The starting design is a 76-residue minibinder that lays its first helix and parts of two strands against a largely helical patch of its target, a lytic transglycosylase domain-containing protein from Escherichia coli.

Target sequence: MKKIILSIILISNYCYASDCFEITGKAYNIDPLILKAIAWNESKCKSGIKSKTNKNRTYDIGIMQINSSHLDLLSKFNISEDDLLNDACINIVSYTNLTLPTTTDAEFLDAVLSS

Starting binder: VKTYTPDVLEDNERGIIELSAEGTPPTPPSSIKFKTKKSLLNTVKAAVPFFIEEIKEENGKKPARVSVRVRVEKID

Structure prediction before any mutation:
């Protein structure tokens, strides 16, 4: 019983940003479980993590491990590297937006981030 | 000899993931960009236990059967 409880608690605690997965999933029509699964695989649902620098001099940032090559685009929406590193919600929303077709609308991204 | 990296997905390809369980209405498929088939499959593998736990919390018991559908689709 304690092992089962610990496993459930660990999953819930590590995916502490569960409200952000739900909000983002609703906004982008993506199952929040898929977003959680990505975060688990990339960072174990942990913020504040940068990967080692790749050979192409990029690195991965935060809970979804967003590649630094996207920083120029995200800066147009006033999203800094520090935001991606430390704000799980901003990281998750930014990741999800980057996986959409290139019909990304500033209104659409701003609406999700403003929530 | 034909060289090909079948594990890498193109920019216009999406992983389509659908999770369903006995006794629940199906959820819409999720369409997400993945860099590789491996990362798509690893994500599906991680999603299944999260899905099972969610159903246990909602229904008070583990689902009898879980169905996972995964494919790659090109977008125009």
């Amino acid at each position: 019983m304690k092992k089962i409880i610990l496993s459930i608690i660990l999953i819930s605690n590590y995916c502490y940003a569960s409200d952000c997965f739900e909000i983002t999933g609703k906004a982008y029509n993506i199952d929040p479980l898929i977003l959680k699964a990505i975060a688990w695989n990339e960072s174990k649902c942990k913020s504040g993590i940068k990967s080692k620098t790749n050979k192409n001099r990029t690195y991965d940032i935060g809970i979804m491990q967003i590649n630094s090559s996207h920083l120029d685009l995200l800066s147009k929406f006033n999203i800094s590297e520090d935001d991606l590193l430390n704000d799980a919600c901003i990281n998750i929303v930014s990741y999800t937006n980057l996986t959409l077709p290139t019909t990304t609308d500033a209104e659409f991204l701003d609406a999700v981030l403003s929530s | 000899v034909k060289t090909y990296t079948p594990d890498v997905l193109e920019d216009n390809e999406r992983g389509i993931i659908e999770l369903s369980a006995e006794g629940t209405p199906p959820t819409p498929p999720s369409s997400i960009k993945f860099k590789t088939k491996k990362s798509l499959l690893n994500t599906v593998k991680a999603a299944v236990p999260f899905f099972i736990e969610e159903i246990k919390e909602e229904n008070g018991k583990k689902p009898a059967r879980v169905s996972v559908r995964v494919r790659v689709e090109k977008i125009d």

All structures and binding effects here are computed estimates, still to be confirmed by experiment.

Along the binder's helix, Thr43, Ala46, Phe50 and Phe51 cover target Leu33, Lys36, Ala37, Ile38 and Trp40. Binder Ile17, Ile32 and Phe34 meet a nonpolar cluster of target Ile30, Ile34 and Ile38, while binder Arg14, Lys33 and Ile75 reach target Thr99 and Pro101. This design is the first template, and a variant replaces it only by outperforming it.

K33E+R65E+E73R is predicted to be strongly deleterious. Of these binder residues, only Lys33 has a steady partner, target Thr99. The variant has no reliable bound pose, so contacts cannot tell which charge reversal matters.

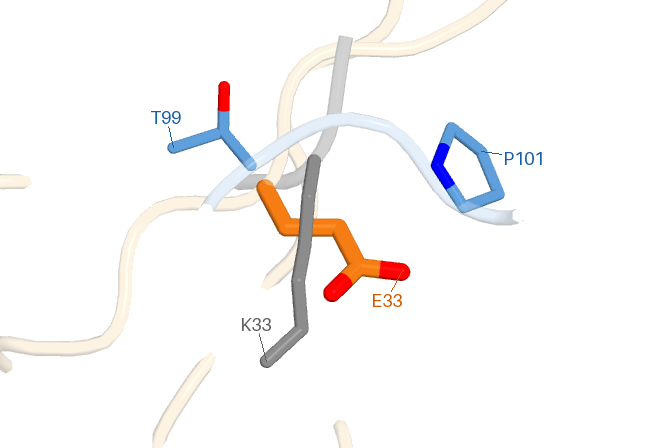
K33E near target Thr99 and Pro101, with the old side chain gray, the new one orange and target residues blue. These views use one predicted model apiece and draw its polar contacts as dashes; the description keeps to bonds found in a majority of the models.

With F34R+T43D+A46W, computed binding goes down sharply. The original binder residues cover target Ala37 and Ile38, and the variant cannot be placed with confidence. Two charges and a bulky indole are plausibly a poor match for this nonpolar surface.

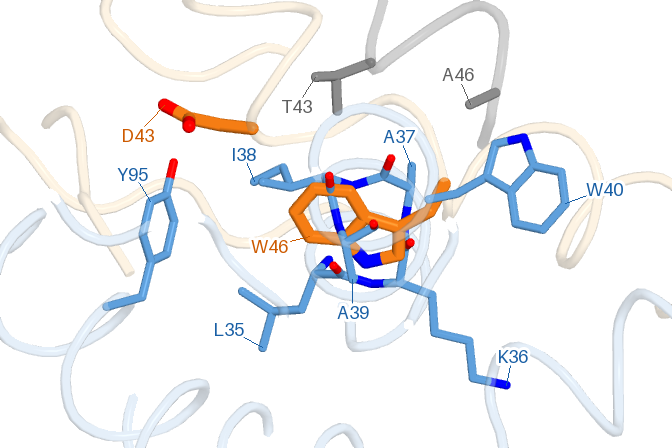
T43D+A46W overlaid on the template pose, with target Ala37, Ile38 and Trp40.

R14H+S30N+T43Y underperforms badly in silico. In the template, binder Arg14 and Ser30 hydrogen-bond to the target backbone at Thr99 and Asp31, respectively. The new arrangement is uncertain, but altered side-chain lengths could disturb these bonds, and tyrosine may crowd target Ala37 and Ile38.

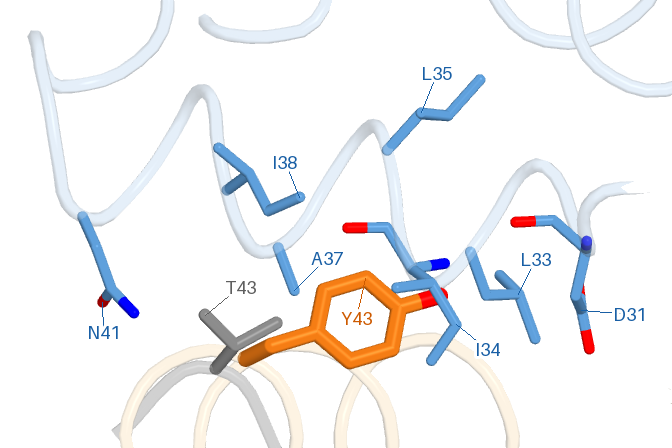
T43Y overlaid on the template pose, with target Ile34, Ala37 and Ile38.

For I17Y+L19I+F50Q, computed binding falls steeply. Binder Phe50 normally lies across target Ile11, Lys36, Ala37 and Trp40, while binder Ile17 rests on target Ile34, which binder Leu19 only grazes. No dependable pose emerges, though polar glutamine would probably replace the ring's broad nonpolar contact poorly.

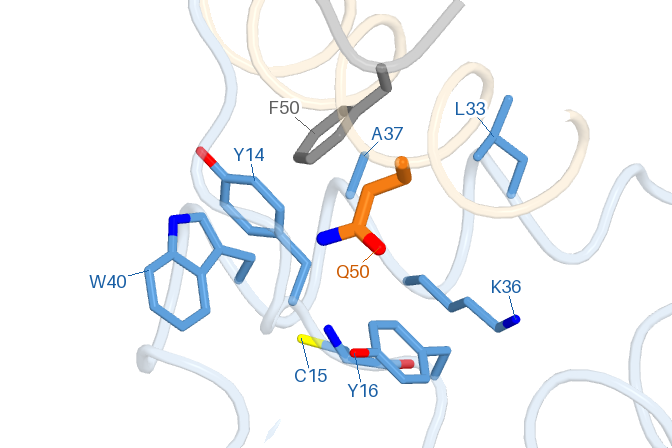
F50Q beside target Lys36, Ala37 and Trp40.

S30F+N42L+E53I is predicted to be highly deleterious. Binder Ser30 fits against target Ile30 and Asp31, binder Asn42 bonds through its backbone to target Asn41, and binder Glu53 is peripheral. The variant's placement is unresolved, but phenylalanine removes the serine hydroxyl and adds bulk where space may be tight.

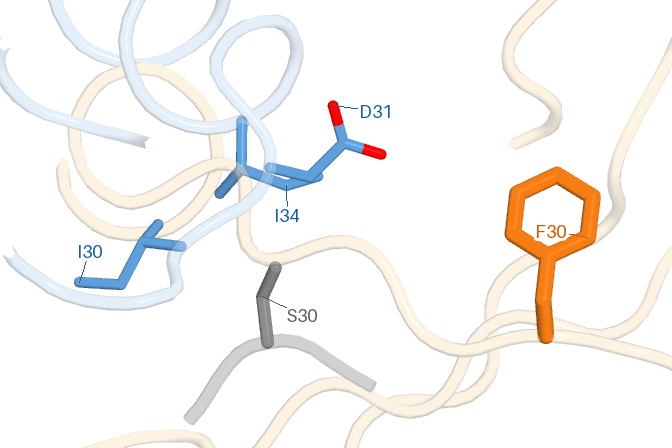
S30F overlaid on the template pose, with target Ile30, Asp31 and Ile34.

R14H+K33R+F34I underperforms by a wide margin in silico. It alters both binder residues touching target Thr99 and the ring on target Ile38, leaving no clear pose. Keeping the positive charge at binder position 33 is not enough to preserve the modelled interface in this combination.

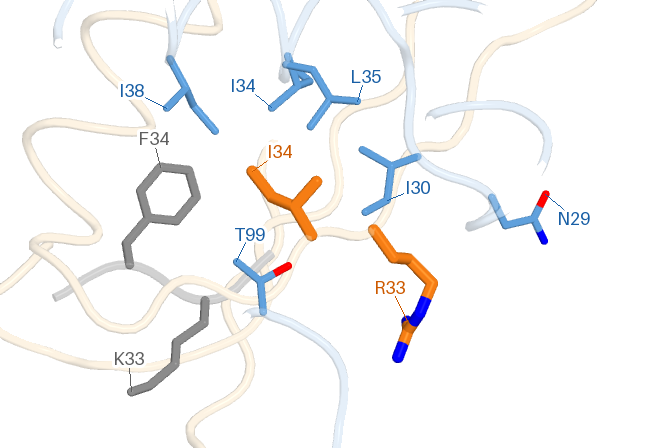
K33R+F34I overlaid on the template pose, with target Ile38 and Thr99.

T43Y+I75V sends computed binding far down. Valine shortens the binder side chain resting on target Pro101, while tyrosine greatly enlarges the one against target Ala37 and Ile38. Crowding by tyrosine seems the likelier cause, although it is not tested alone and the new contacts are unknown.

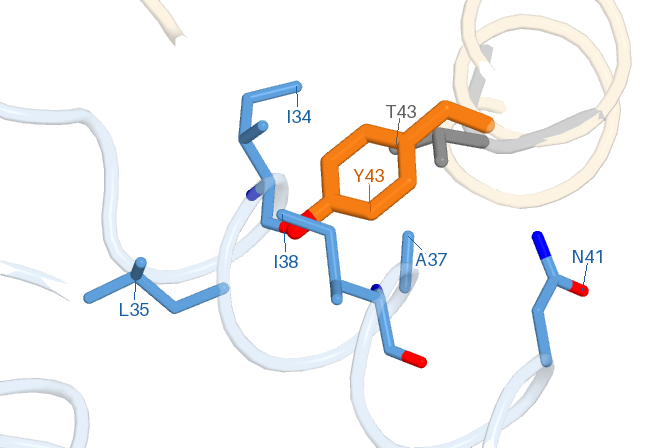
T43Y overlaid on the template pose, with target Ala37, Ile38 and Asn41.

The prediction for S30R+I32W+K33Y is strongly deleterious. Binder Ile32 nestles among target Ile30, Ile34 and Ile38, with binder Ser30 and Lys33 making contacts on either side. Enlarging all three may keep this strand from seating, which would fit the lack of a settled pose.

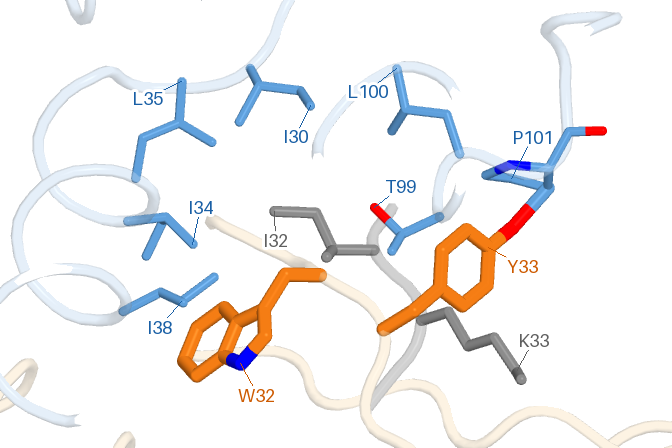
I32W+K33Y among target Ile30, Ile34, Ile38 and Thr99.

L19I+F34W+I75M underperforms in silico. The binder side chains facing target Ile34, Ile38 and Pro101 stay hydrophobic but change shape. Nonpolar character alone therefore seems insufficient, though without a trustworthy pose the misfit cannot be located.

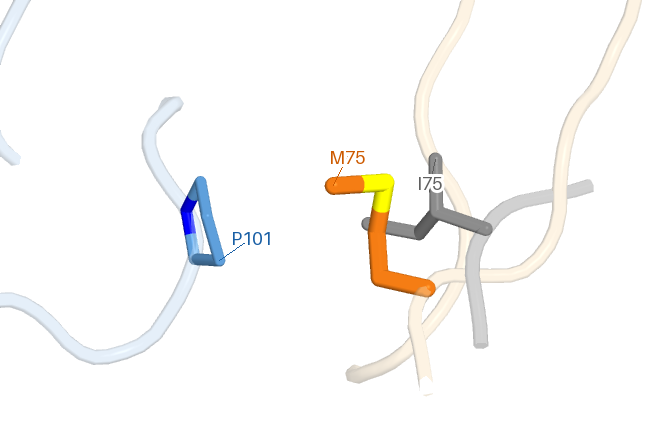
I75M next to target Pro101.

Computed binding goes down with I17V+A46S+F50Y. Valine trims the side chain on target Ile34, and the other substitutions add hydroxyls to binder residues lying on target Ala37. Burying unpaired hydroxyls is costly and could explain the result, but the variant's geometry is uncertain.

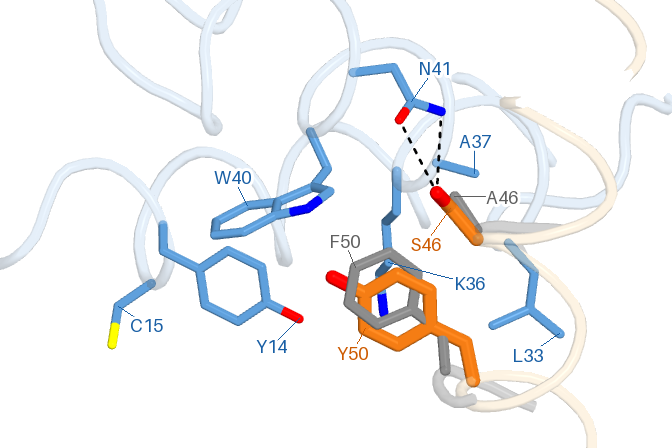
A46S+F50Y near target Lys36, Ala37 and Trp40.

I32L+S39Q+V70L is predicted to be beneficial and becomes the template. Binder Gln39 hydrogen-bonds to target Glu42, where the shorter serine had no steady partner. Of the three target isoleucines, binder Leu32 keeps only Ile30. Binder Thr43 also loses target Ala37, and binder position 70 still makes no lasting target contact. The new bond may outweigh the lost packing, though the leucines could also help by adjusting the binder's own fold.

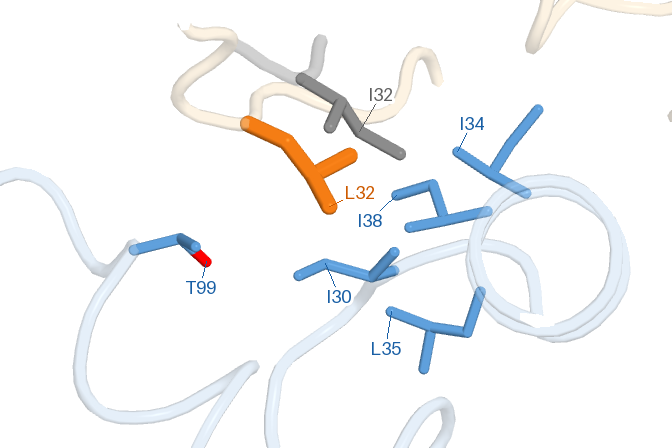
I32L among target Ile30, Ile34 and Ile38.

P49K+F50M+F51L outperforms that template in silico, and all three substitutions are carried forward. Binder Met50 retains the ring's contacts with target Lys36, Ala37 and Trp40 and adds target Tyr14 and Leu33. Binder Leu51 stays on target Leu33, while binder Lys49, like the proline, has no steady partner. Slimmer, flexible side chains may let the surfaces settle closer, as binder Leu19 now rests against target Ile34.

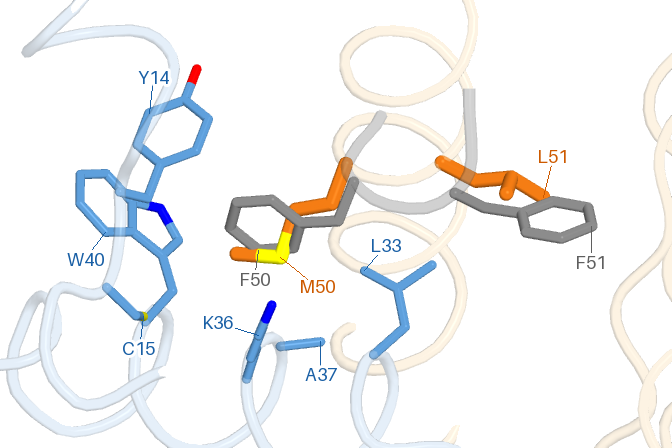
F50M+F51L against target Tyr14, Leu33, Lys36, Ala37 and Trp40.

With N42L+T43Y+E54W, computed binding drops sharply. In the current template, binder Glu54 forms a salt bridge with target Lys36, which tryptophan cannot make. Binder Asn42 and Thr43 sit against target Asn41 and Ile38, where tyrosine may again be too large, but no reliable pose is available to confirm it.

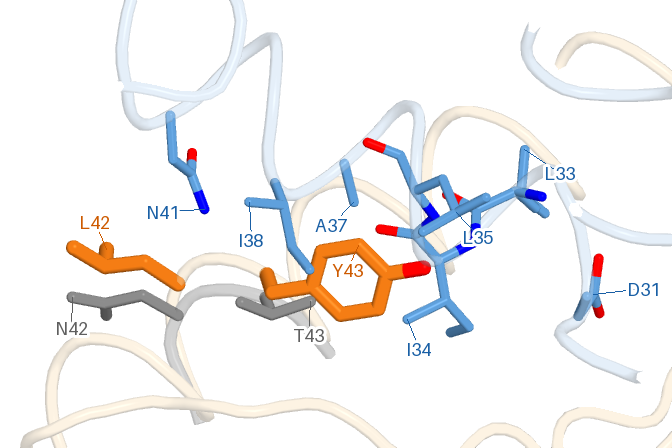
N42L+T43Y overlaid on the template pose, with target Ala37, Ile38 and Asn41.

Computed binding goes up with R14V+T27R, making this variant the template. Binder Thr27 only brushed target Asp31, whereas arginine forms a salt bridge with it and also lies against target Leu33. Binder Val14 trades a hydrogen bond to the backbone of target Thr99 for nonpolar contact with target Pro101. Elsewhere, binder Lys33 gains a backbone-to-backbone hydrogen bond with target Thr99, and binder Gln39 bonds to target Tyr95. Both substitutions plausibly help, but their shares cannot be separated.

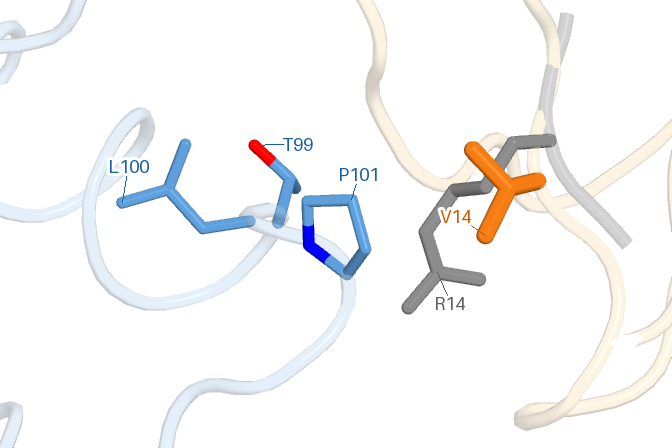
R14V beside target Thr99, Leu100 and Pro101.

V14T+L19F+P29V is predicted to be neutral, so the template stays. Binder Thr14, similar in shape to valine, keeps target Pro101. Binder Phe19 holds target Ile34 but loses target Leu33, and binder position 29 still only skims target Asn29. New contacts from binder Pro28, Thr43 and Ala47 may roughly offset the losses, which include binder Ile75 leaving target Pro101.

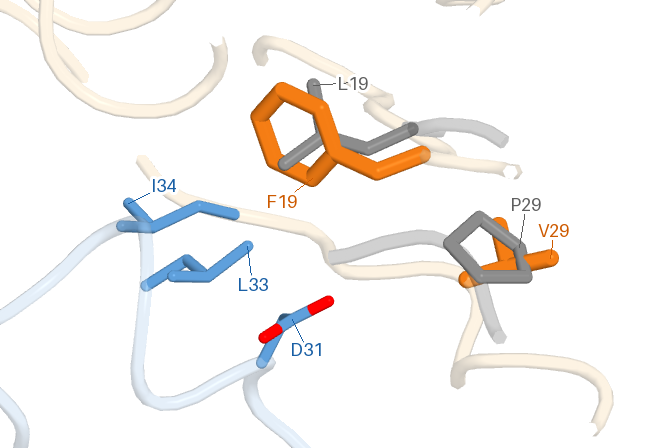
L19F+P29V near target Asp31, Leu33 and Ile34.

K33H+M50R+I75V underperforms heavily in silico. Arginine brings a positive charge to the largely nonpolar site of binder Met50, next to target Lys36, which may repel it. The binder residues on target Thr99 and Pro101 change too, and the pose is too uncertain to single out a cause.

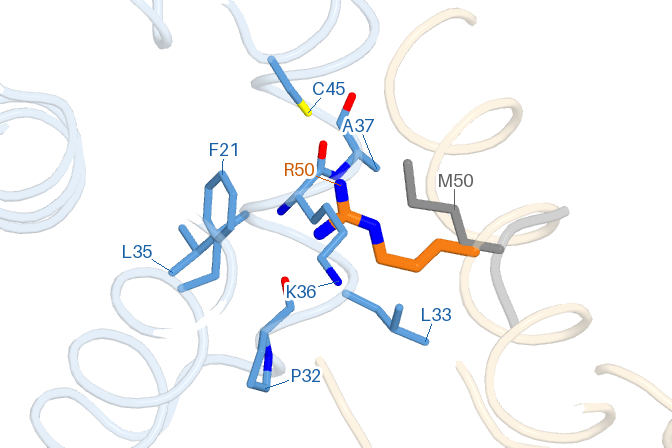
M50R overlaid on the template pose, with target Leu33, Lys36 and Ala37.

L32F+F34L+E54P is predicted to be strongly deleterious. Binder Leu32 by now touches target Ile30, Thr99 and Leu100, whereas phenylalanine shifts to target Ile34 and Ile38. Binder Leu34 hardly reaches target Ile38, which the old ring covered, and binder Leu19 and Gln39 lose target Leu33 and Tyr95, respectively. Binder Glu54 had little contact left to lose, but proline may distort its helix.

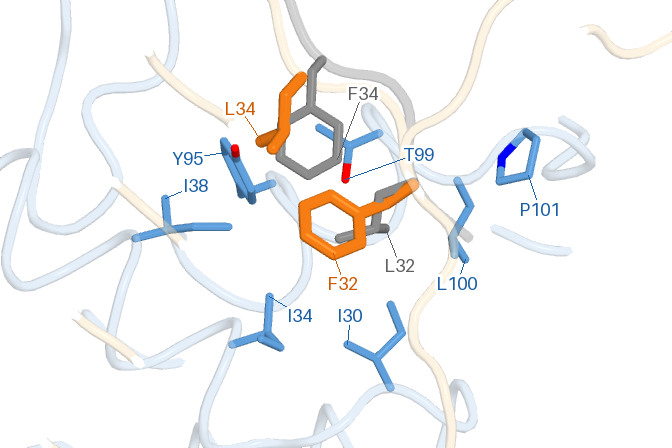
L32F+F34L among target Ile30, Ile34, Ile38, Thr99 and Leu100.

The best design overall carries R14V+T27R+I32L+S39Q+P49K+F50M+F51L+V70L. It far outperforms the start in silico, and its interface is predicted with confidence.

Final binder: VKTYTPDVLEDNEVGIIELSAEGTPPRPPSSLKFKTKKQLLNTVKAAVKMLIEEIKEENGKKPARVSVRLRVEKID

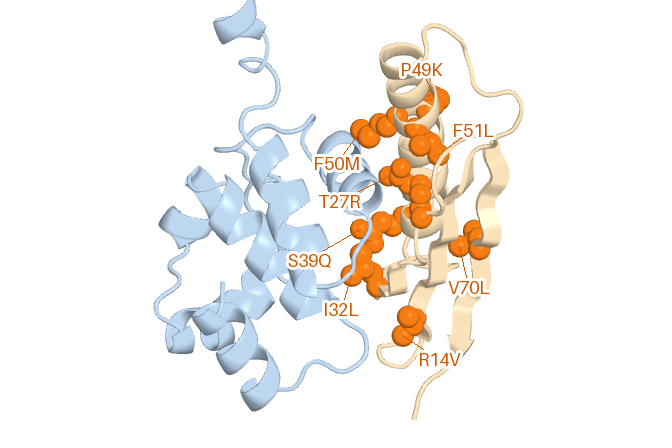
The final complex, with the target pale blue, the binder pale orange and side chains that differ from the start as orange spheres.

For this target, the predictions favor closely fitted nonpolar side chains over the stretch from target Ile30 to Trp40. On the binder, that means flexible Met50, aliphatic Ile17, Leu19, Leu32 and Leu51, and the ring of Phe34, with small residues at 30, 43 and 46. A compact valine or threonine at binder position 14 suits target Pro101. Around this core, the favored design has long polar side chains, binder Arg27 reaching target Asp31 and binder Gln39 reaching target Tyr95, and it retains binder Lys33 and Asn42, whose backbones bond to the target.

The predictions disfavor variants with bulk at binder positions 30, 43 or 46, aromatic rings at 32, replacements for Lys33 or Phe34, or polar and charged groups at 50. Because every substitution comes with others, these preferences are inferences from combinations.